# Shaping a minibinder against a bacterial HEPN domain

The surface the binder covered on this bacterial HEPN domain protein was a largely nonpolar helical stretch, bordered by loops rich in charged side chains.

Target sequence: MRHSRELADVLLRKAEQDEFALDKLIPDPNSPDEIIGFHAQQAIEKMLKAVLASAAVRYRYTHDLVELLDLLRKNSIACPKELEDVTALTPFAAILRYEDEVVQTERPLDRLWARACVRRVRVWAVSAMREKRTD

Starting 93-residue binder: DDDDDDDLSEEDKEFFRAFPDGLLERLFEKLENGELNPEIFIDLQEFWLKFLQKRLKKTKNKKMRKRLEKQIKMLKKVLAEAKKKVEEKKKKQ

Folding the sequences together gives this model.
Amino acid sequence: MRHSRELADVLLRKAEQDEFALDKLIPDPNSPDEIIGFHAQQAIEKMLKAVLASAAVRYRYTHDLVELLDLLRKNSIACPKELEDVTALTPFAAILRYEDEVVQTERPLDRLWARACVRRVRVWAVSAMREKRTD
Amino acid sequence: DDDDDDDLSEEDKEFFRAFPDGLLERLFEKLENGELNPEIFIDLQEFWLKFLQKRLKKTKNKKMRKRLEKQIKMLKKVLAEAKKKVEEKKKKQ
């Protein structure tokens, strides 16, 4: 369906903006970890939604990555088990919307891990969307 | 029924779209099944714990405070379990 493909393309393009931000912020030690987590979560969310959109599967307005992965599985869209760790990024969607204070923790975010998660989801999402088209 | 829009800011509503009921339970299940790296889980959820505690201080709605307190309690529990698993792994190495 043309609307589904167009929406999926828009979502992937918007996810590219999050990936660009990650690539600029990750090398900068002054960048807050919560901003990096936010962009990683947003990129993954958009990529999962792009796959759902390309398959004409309706999803609700949500930031819940567990819900989105479950919806994909319910619709017979194979999602590698290696992607399960990305679900732990879900709460980062809320952090930047509350402007009061920067959150500090004892352990820094593993920035390279977060970037790798986004890359793996992108590779899978592109492949999943191509498979639906050839079928 | 009495979760009126006037009781909740748009900010609070958006917050629970990122932290819905059941999320912590589902994440903990994945942790127990070995599907999540405990060290990554700890780092990510410590950000969340401090954020929930700050949100609780700003929240006046009694239902929302109770909901946040329940989630904070659960999050502290799952963090303690995750830290225990990391500590046990280090002792075996």

All structures and outcomes here were computed, and none was checked by experiment. Each candidate was compared with its parent, the best design up to that point. Swapped residues are always the binder's, and the partners they touch are the target's.

## 1. Positions 23, 27 and 51

With isoleucine in place of Leu23, asparagine in place of Leu27 and alanine in place of Phe51, binding was predicted to be disfavoured. The helix 2 leucines had covered Thr90, Val66 and Thr87, while Phe51 in helix 3 lay against Ile95. No reliable pose emerged, perhaps because too much nonpolar surface went at once.

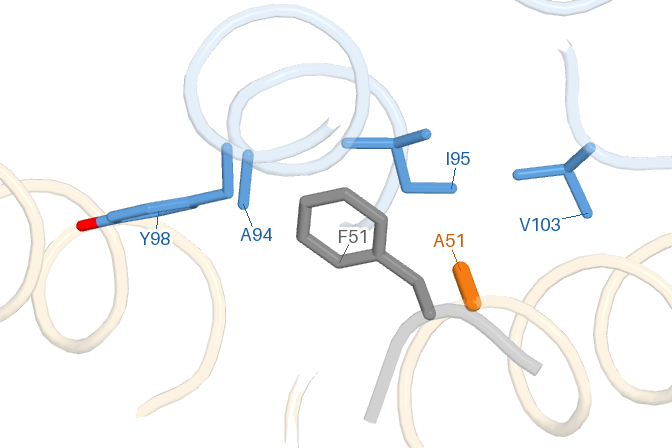
Alanine replacing Phe51 near Ile95 and Tyr98, with the old side chain gray, the new one orange and target residues blue. Only one of the repeated predictions is pictured each time, with dashes for its possible hydrogen bonds; the text counts only contacts that most of the models share.

## 2. Positions 12 and 42

Glutamate in place of both Asp12 and Ile42 left predicted binding essentially unchanged. Position 12 had no steady partner either way. Glu42 turned a glancing contact with Arg107 into a salt bridge, possibly too exposed to count for much. Neither swap was kept.

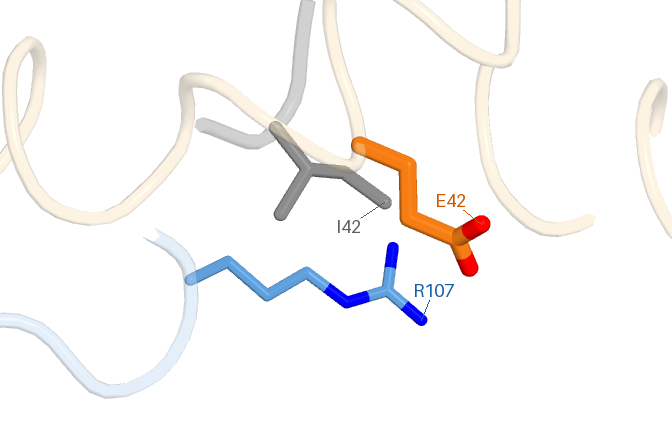
Glutamate replacing Ile42 beside Arg107.

## 3. Positions 14, 15 and 54

Threonine in place of Glu14, with leucine in place of Phe15 and Lys54, was likely a wash. In helix 1, Thr14 traded hydrogen bonds to Tyr61 and His63 and a salt bridge to Arg97 for packing on Ala94. Leu15 only grazed Tyr98, and Leu54 lost the Glu101 salt bridge. The contacts did not explain why this cost so little, and the parent stayed.

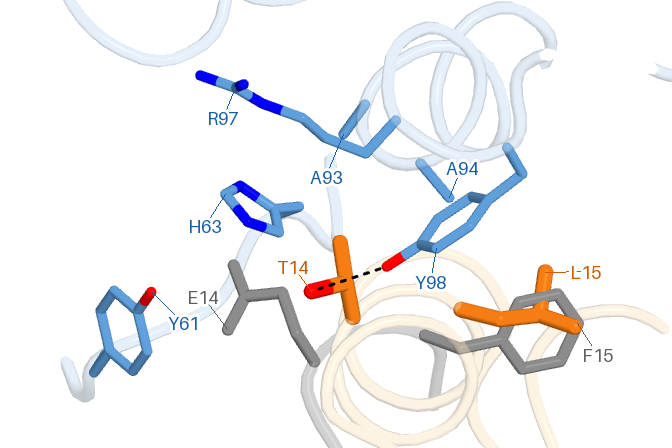
Thr14 and Leu15 near Tyr61, His63, Ala94, Arg97 and Tyr98.

## 4. Positions 47 and 54

With arginine in place of both Phe47 and Lys54, the modelled interaction was favoured. Phe47 had packed on Phe92, Val103 and Thr105. Arg47 still lay along Phe92 and Thr105, but also formed salt bridges with Asp33 and Glu34 and hydrogen-bonded to the Arg107 backbone. Since Arg54 lost the Glu101 salt bridge, position 47 seemed the likelier source of the gain. This became the parent.

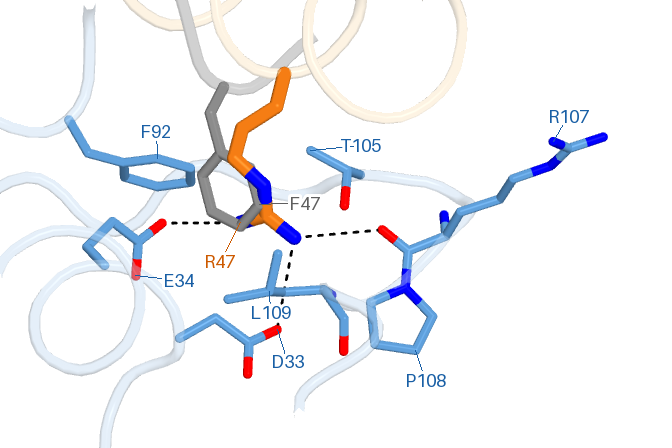
Arginine replacing Phe47 among Asp33, Glu34, Phe92, Thr105 and Arg107.

## 5. Positions 23, 36 and 51

Arginine in place of Leu23, with methionine in place of Leu36 and Phe51, sharply weakened predicted binding. The parent's residues had touched Val66 and Thr90, Glu84, and Ile95 and Tyr98, respectively. The candidate found no dependable pose. A charge on the Val66 patch was one plausible cause.

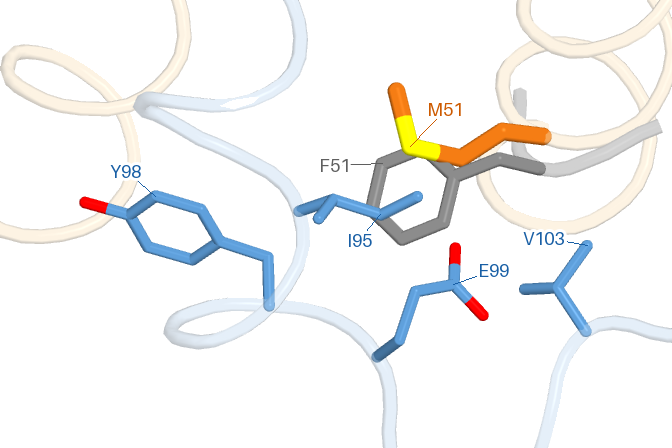
Methionine replacing Phe51 near Ile95 and Tyr98.

## 6. Positions 23 and 51

Valine in place of Leu23 and proline in place of Phe51 were likely a setback. The shorter valine lost Thr90 and scarcely reached Val66. Proline left Ile95 and Tyr98 for Glu99 and may have distorted helix 3, where Arg47 lost its bridge to Asp33.

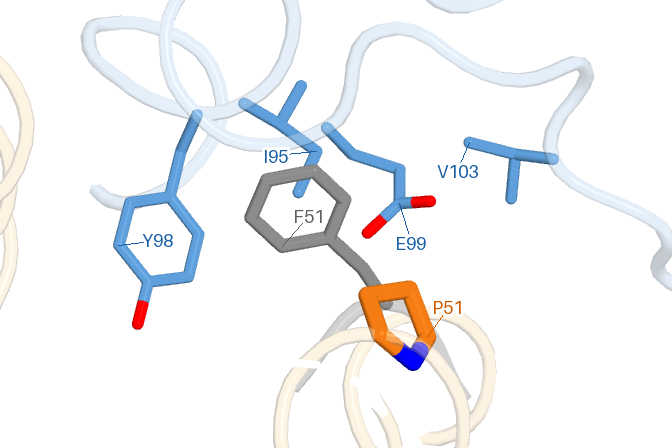
Proline replacing Phe51 near Ile95, Tyr98 and Glu99.

## 7. Positions 14 and 18

With aspartate in place of Glu14 and histidine in place of Ala18, predicted binding was disfavoured. Asp14 paired with Arg97 and Tyr98, giving up hydrogen bonds to Tyr61 and His63. His18 hydrogen-bonded to His63 but lost alanine's fit against Ala93 and Ala94. Its bulk may have displaced the helix, since the binder's Arg17 lost a backbone hydrogen bond to His63.

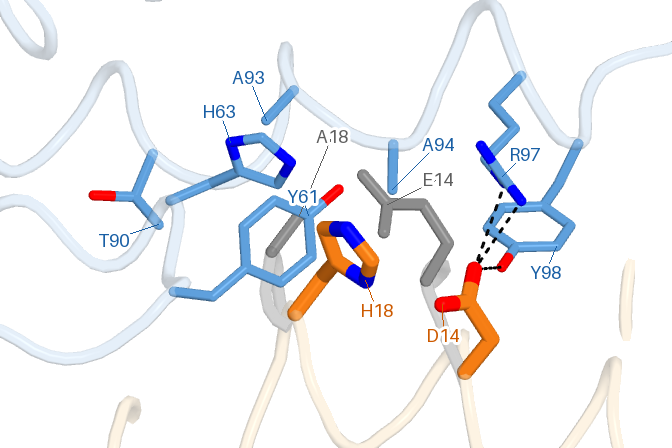
Asp14 and His18 near Tyr61, His63, Ala93, Ala94 and Arg97.

## 8. Positions 36 and 47

Asparagine in place of Leu36 and isoleucine in place of Arg47 weakened computed binding. The loop asparagine barely met Glu84, on which leucine had rested. Ile47 retained Phe92 and Thr105 but lost both salt bridges and the backbone hydrogen bond, suggesting that this site rewarded more than packing.

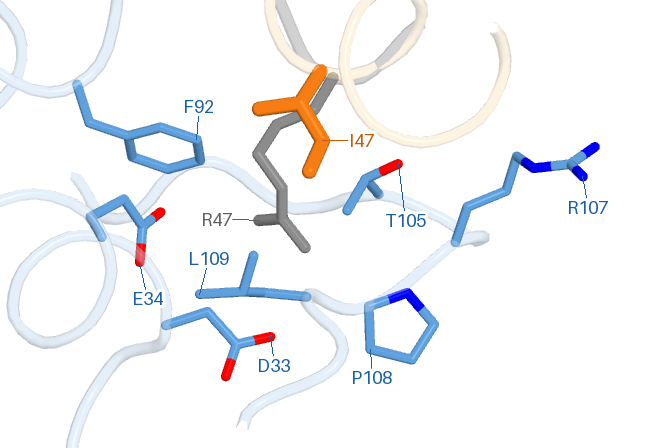
Isoleucine replacing Arg47 near Asp33, Glu34, Phe92 and Thr105.

## 9. Positions 43 and 48

Serine in place of Asp43 and tyrosine in place of Trp48 were likely an improvement. Tyr48 preserved the packing on Pro91, Phe92 and Ile95 and hydrogen-bonded to the Ala88 backbone, taking over from the binder's Gln45. Ser43 still touched Arg107, without the salt bridge. A ring that both packed and hydrogen-bonded may have fitted better, though neither swap was tested alone. Both were carried forward.

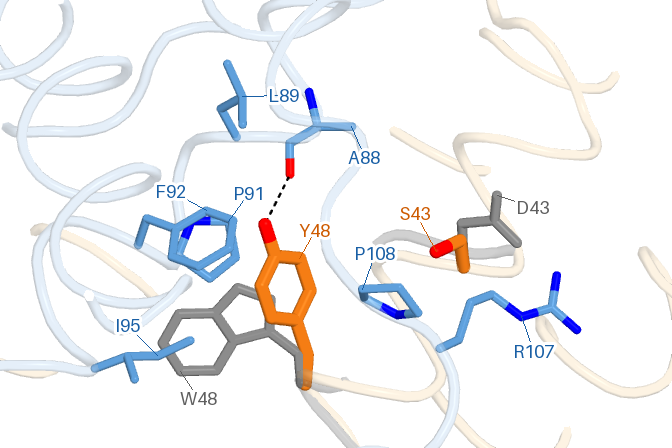
Tyr48 and Ser43 near Ala88, Pro91, Phe92, Ile95 and Arg107.

## 10. Positions 14, 40 and 44

With aspartate in place of Glu14, valine in place of Ile40 and glycine in place of Leu44, the modelled interaction was strongly disfavoured. Asp14 lost His63 and Arg97, while Val40 still reached Trp113. Leu44 had filled the space between Ala88, Phe92 and Trp113, so glycine probably left a cavity and loosened helix 3.

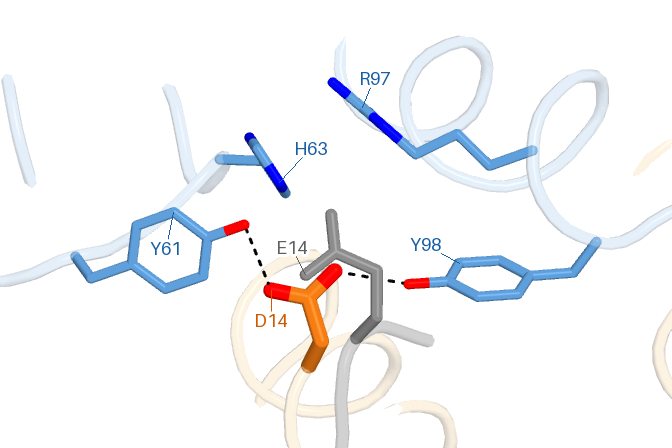
Aspartate replacing Glu14 near Tyr61, His63, Arg97 and Tyr98.

## 11. Positions 14, 15 and 44

Aspartate in place of Glu14, methionine in place of Phe15 and glycine in place of Leu44 greatly weakened predicted binding. This time Asp14 held His63 and Arg97, but Met15 only brushed Ala94 and Tyr98, and Gly44 lost Phe92 and Trp113. The missing leucine was again a strong suspect.

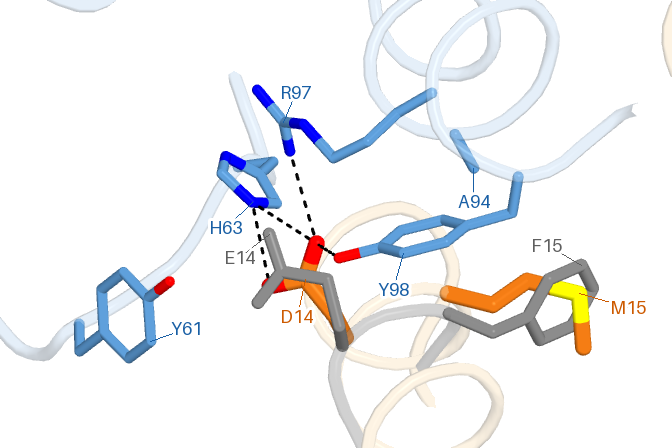
Asp14 and Met15 near His63, Ala94, Arg97 and Tyr98.

## 12. Positions 14 and 51

Aspartate in place of Glu14 and leucine in place of Phe51 were likely a major setback. Asp14 exchanged Tyr61 and His63 for Tyr98, while Leu51 kept Ile95 but lost Tyr98. The binder's Tyr48 also came away from Ala88, Phe92 and Ile95, so two conservative swaps apparently unsettled the middle of the interface.

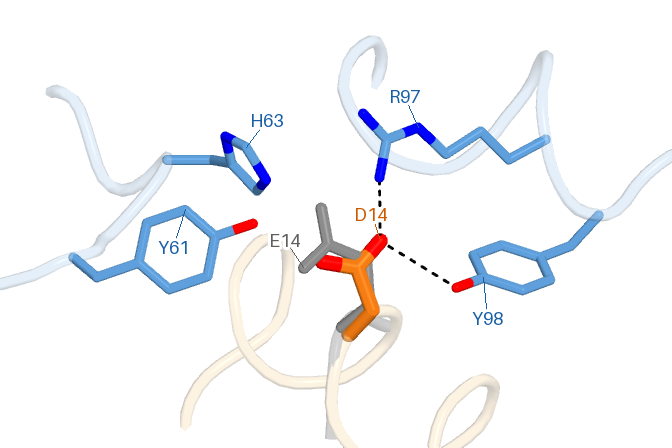
Aspartate replacing Glu14 beside Tyr61, His63, Arg97 and Tyr98.

## 13. Positions 40 and 51

With valine in place of Ile40 and leucine in place of Phe51, computed binding was disfavoured. Val40 remained on Trp113, and Leu51 touched Ile95 and Glu99 rather than Tyr98. Both side chains were smaller, and either could have loosened the packing.

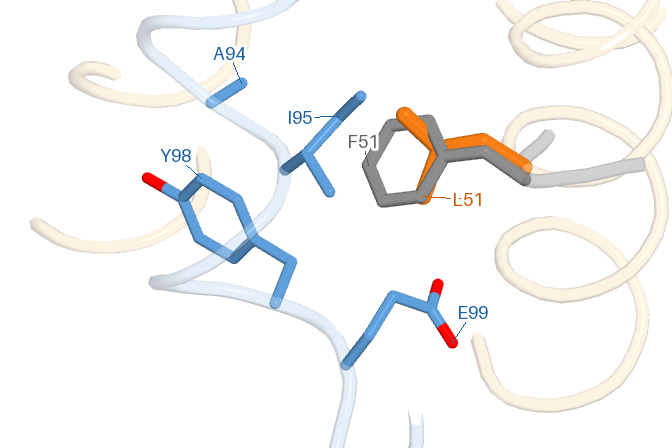
Leucine replacing Phe51 near Ile95, Tyr98 and Glu99.

## 14. Positions 51 and 92

Leucine in place of Phe51 and alanine in place of Lys92 weakened predicted binding. The binder's position 92, in helix 4, made no steady contact before or after. That pointed to Leu51, which again traded Tyr98 for Glu99, as a probable cost in this parent.

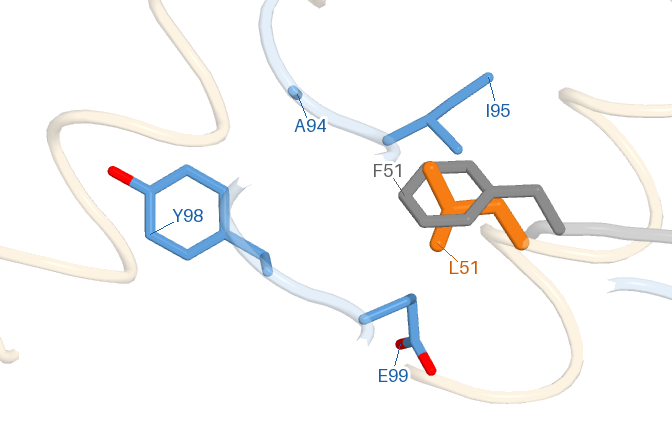
Leucine replacing Phe51 beside Ala94, Ile95, Tyr98 and Glu99.

## 15. Positions 14, 20 and 47

Leucine in place of Glu14, threonine in place of Pro20 and glutamate in place of Arg47 were likely a severe setback. The binder adopted a different pose, with Leu14 touching only Tyr61, Thr20 off Asp64 and Glu47 against the target's Phe20. Repulsion from Asp33 and Glu34 plausibly helped to dislodge it.

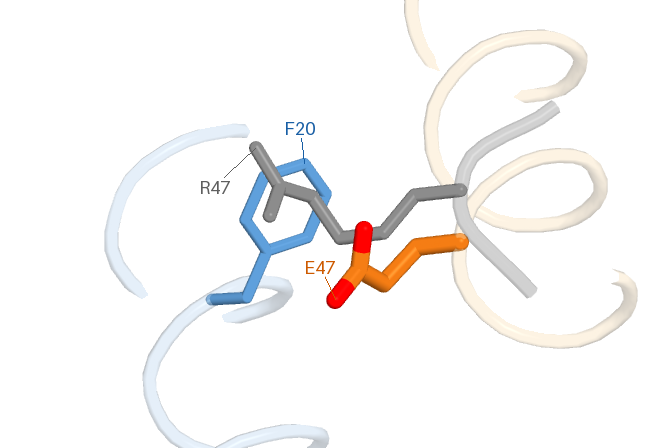
Glutamate replacing Arg47 near the target's Phe20, with the old binder laid onto the new pose.

## 16. Positions 15 and 20

With methionine in place of Phe15 and glycine in place of Pro20, the predicted interaction was disfavoured. Met15 still packed on Tyr98 but lost Ala94 and the backbone hydrogen bond to Tyr98. Gly20 hydrogen-bonded to Asp64, where proline had packed, yet may have made the loop too flexible.

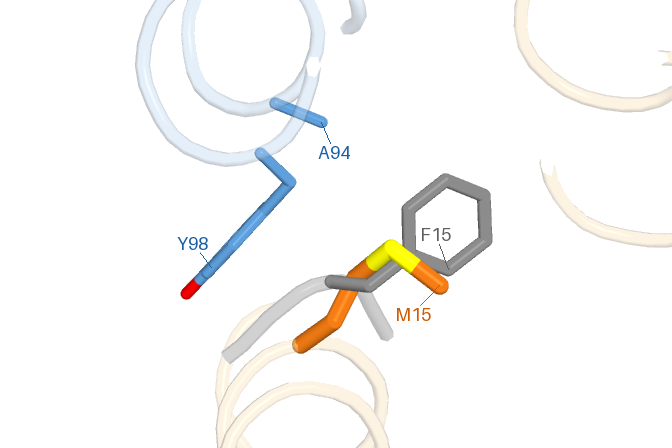
Methionine replacing Phe15 near Ala94 and Tyr98.

## 17. Positions 19, 39 and 46

Histidine in place of Phe19, serine in place of Glu39 and aspartate in place of Glu46 weakened modelled binding. His19 lost the contact with Pro91, and Ser39 gave up only a faint touch on Arg107. Asp46 kept the Arg107 salt bridge but sat near the like-charged Glu106. Lost packing and repulsion could both have contributed.

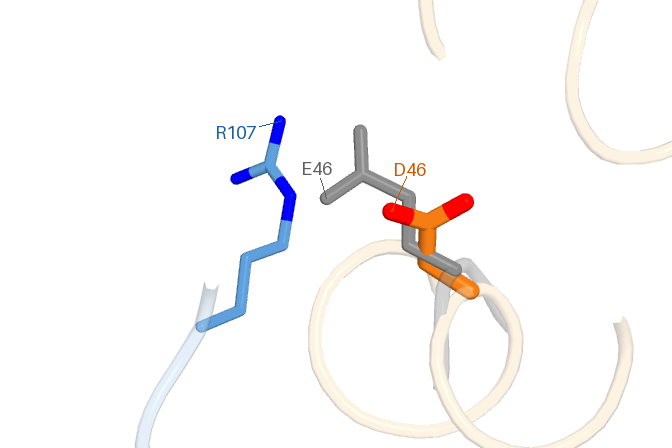
Aspartate replacing Glu46 beside Arg107.

## 18. Positions 23, 27 and 51

Phenylalanine in place of Leu23, threonine in place of Leu27 and leucine in place of Phe51 were likely an improvement. Phe23 extended leucine's coverage of Thr90 and Pro91 to Asp64 and Val66. Thr27 withdrew from Thr87 and Ala88 and barely touched Val66, perhaps making room for the ring, while the binder's Lys30 gained a salt bridge to Asp70. Leu51 packed on Ile95 and Glu99 as in earlier, poorer candidates, so the benefit probably came from helix 2. All three swaps were kept.

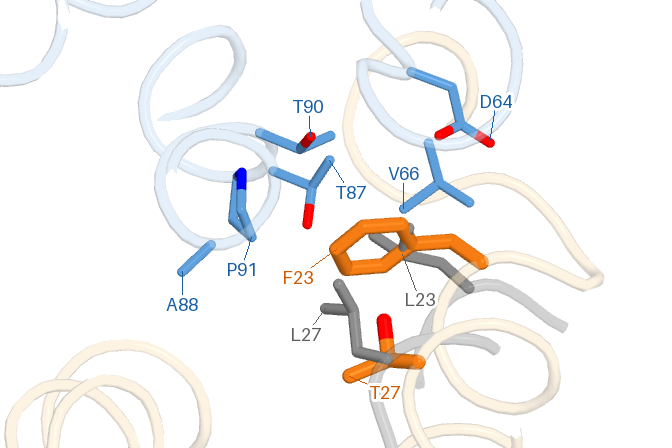
Phe23 and Thr27 near Asp64, Val66, Thr87, Thr90 and Pro91.

## 19. Positions 14, 64 and 92

With aspartate in place of Glu14, phenylalanine in place of Met64 and alanine in place of Lys92, predicted binding was strongly disfavoured. Neither helix 4 position steadily touched the target, though an effect on the binder's fold was possible. Asp14 held Arg97 but hydrogen-bonded to Tyr98 instead of His63, and the binder's Ala18 also lost His63. The shorter acid may have pulled helix 1 out of place.

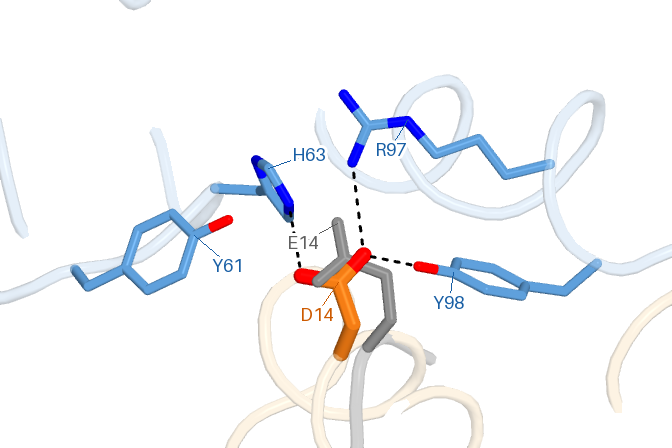
Aspartate replacing Glu14 among Tyr61, His63, Arg97 and Tyr98.

## The best design

Candidate 18 was the best overall, with a confidently predicted interface far better than the starting one. It carried Phe23, Thr27, Ser43, Arg47, Tyr48, Leu51 and Arg54.

Final sequence: DDDDDDDLSEEDKEFFRAFPDGFLERTFEKLENGELNPEIFISLQERYLKLLQRRLKKTKNKKMRKRLEKQIKMLKKVLAEAKKKVEEKKKKQ

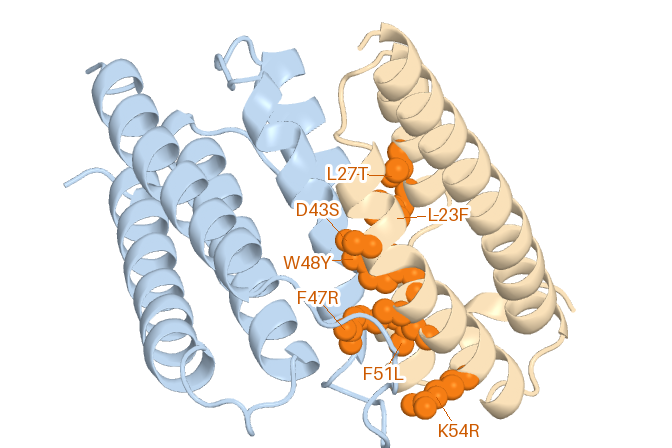
The final complex, with the target pale blue, the binder pale orange and side chains that differ from the start as orange spheres.

## What this target wants from a binder

The predictions favoured nonpolar cover across the middle of the site: phenylalanine at binder position 23 over Val66, Thr90 and Pro91, leucine at 44 against Ala88 and Phe92, and tyrosine at 48, hydrogen-bonded to the Ala88 backbone. Position 51 did best with a large hydrophobe on Ile95, and phenylalanine probably suited it better than the leucine that was retained. Small Ala18 fitted against Ala93 and Ala94, with Phe19 and Pro20 covering Pro91 and Asp64.

At the edges, the models favoured long charged side chains, notably arginine at 47 reaching Asp33 and Glu34. Glutamate at 14 linked His63 and Arg97, although threonine was tolerated in one combination. Extra salt bridges to Arg107 brought no evident benefit.

The swaps to avoid, all judged in combination with others, were aspartate at 14, bulk at 18, a smaller or charged residue at 23, glycine at 44, loss of the positive charge at 47, and alanine or proline at 51.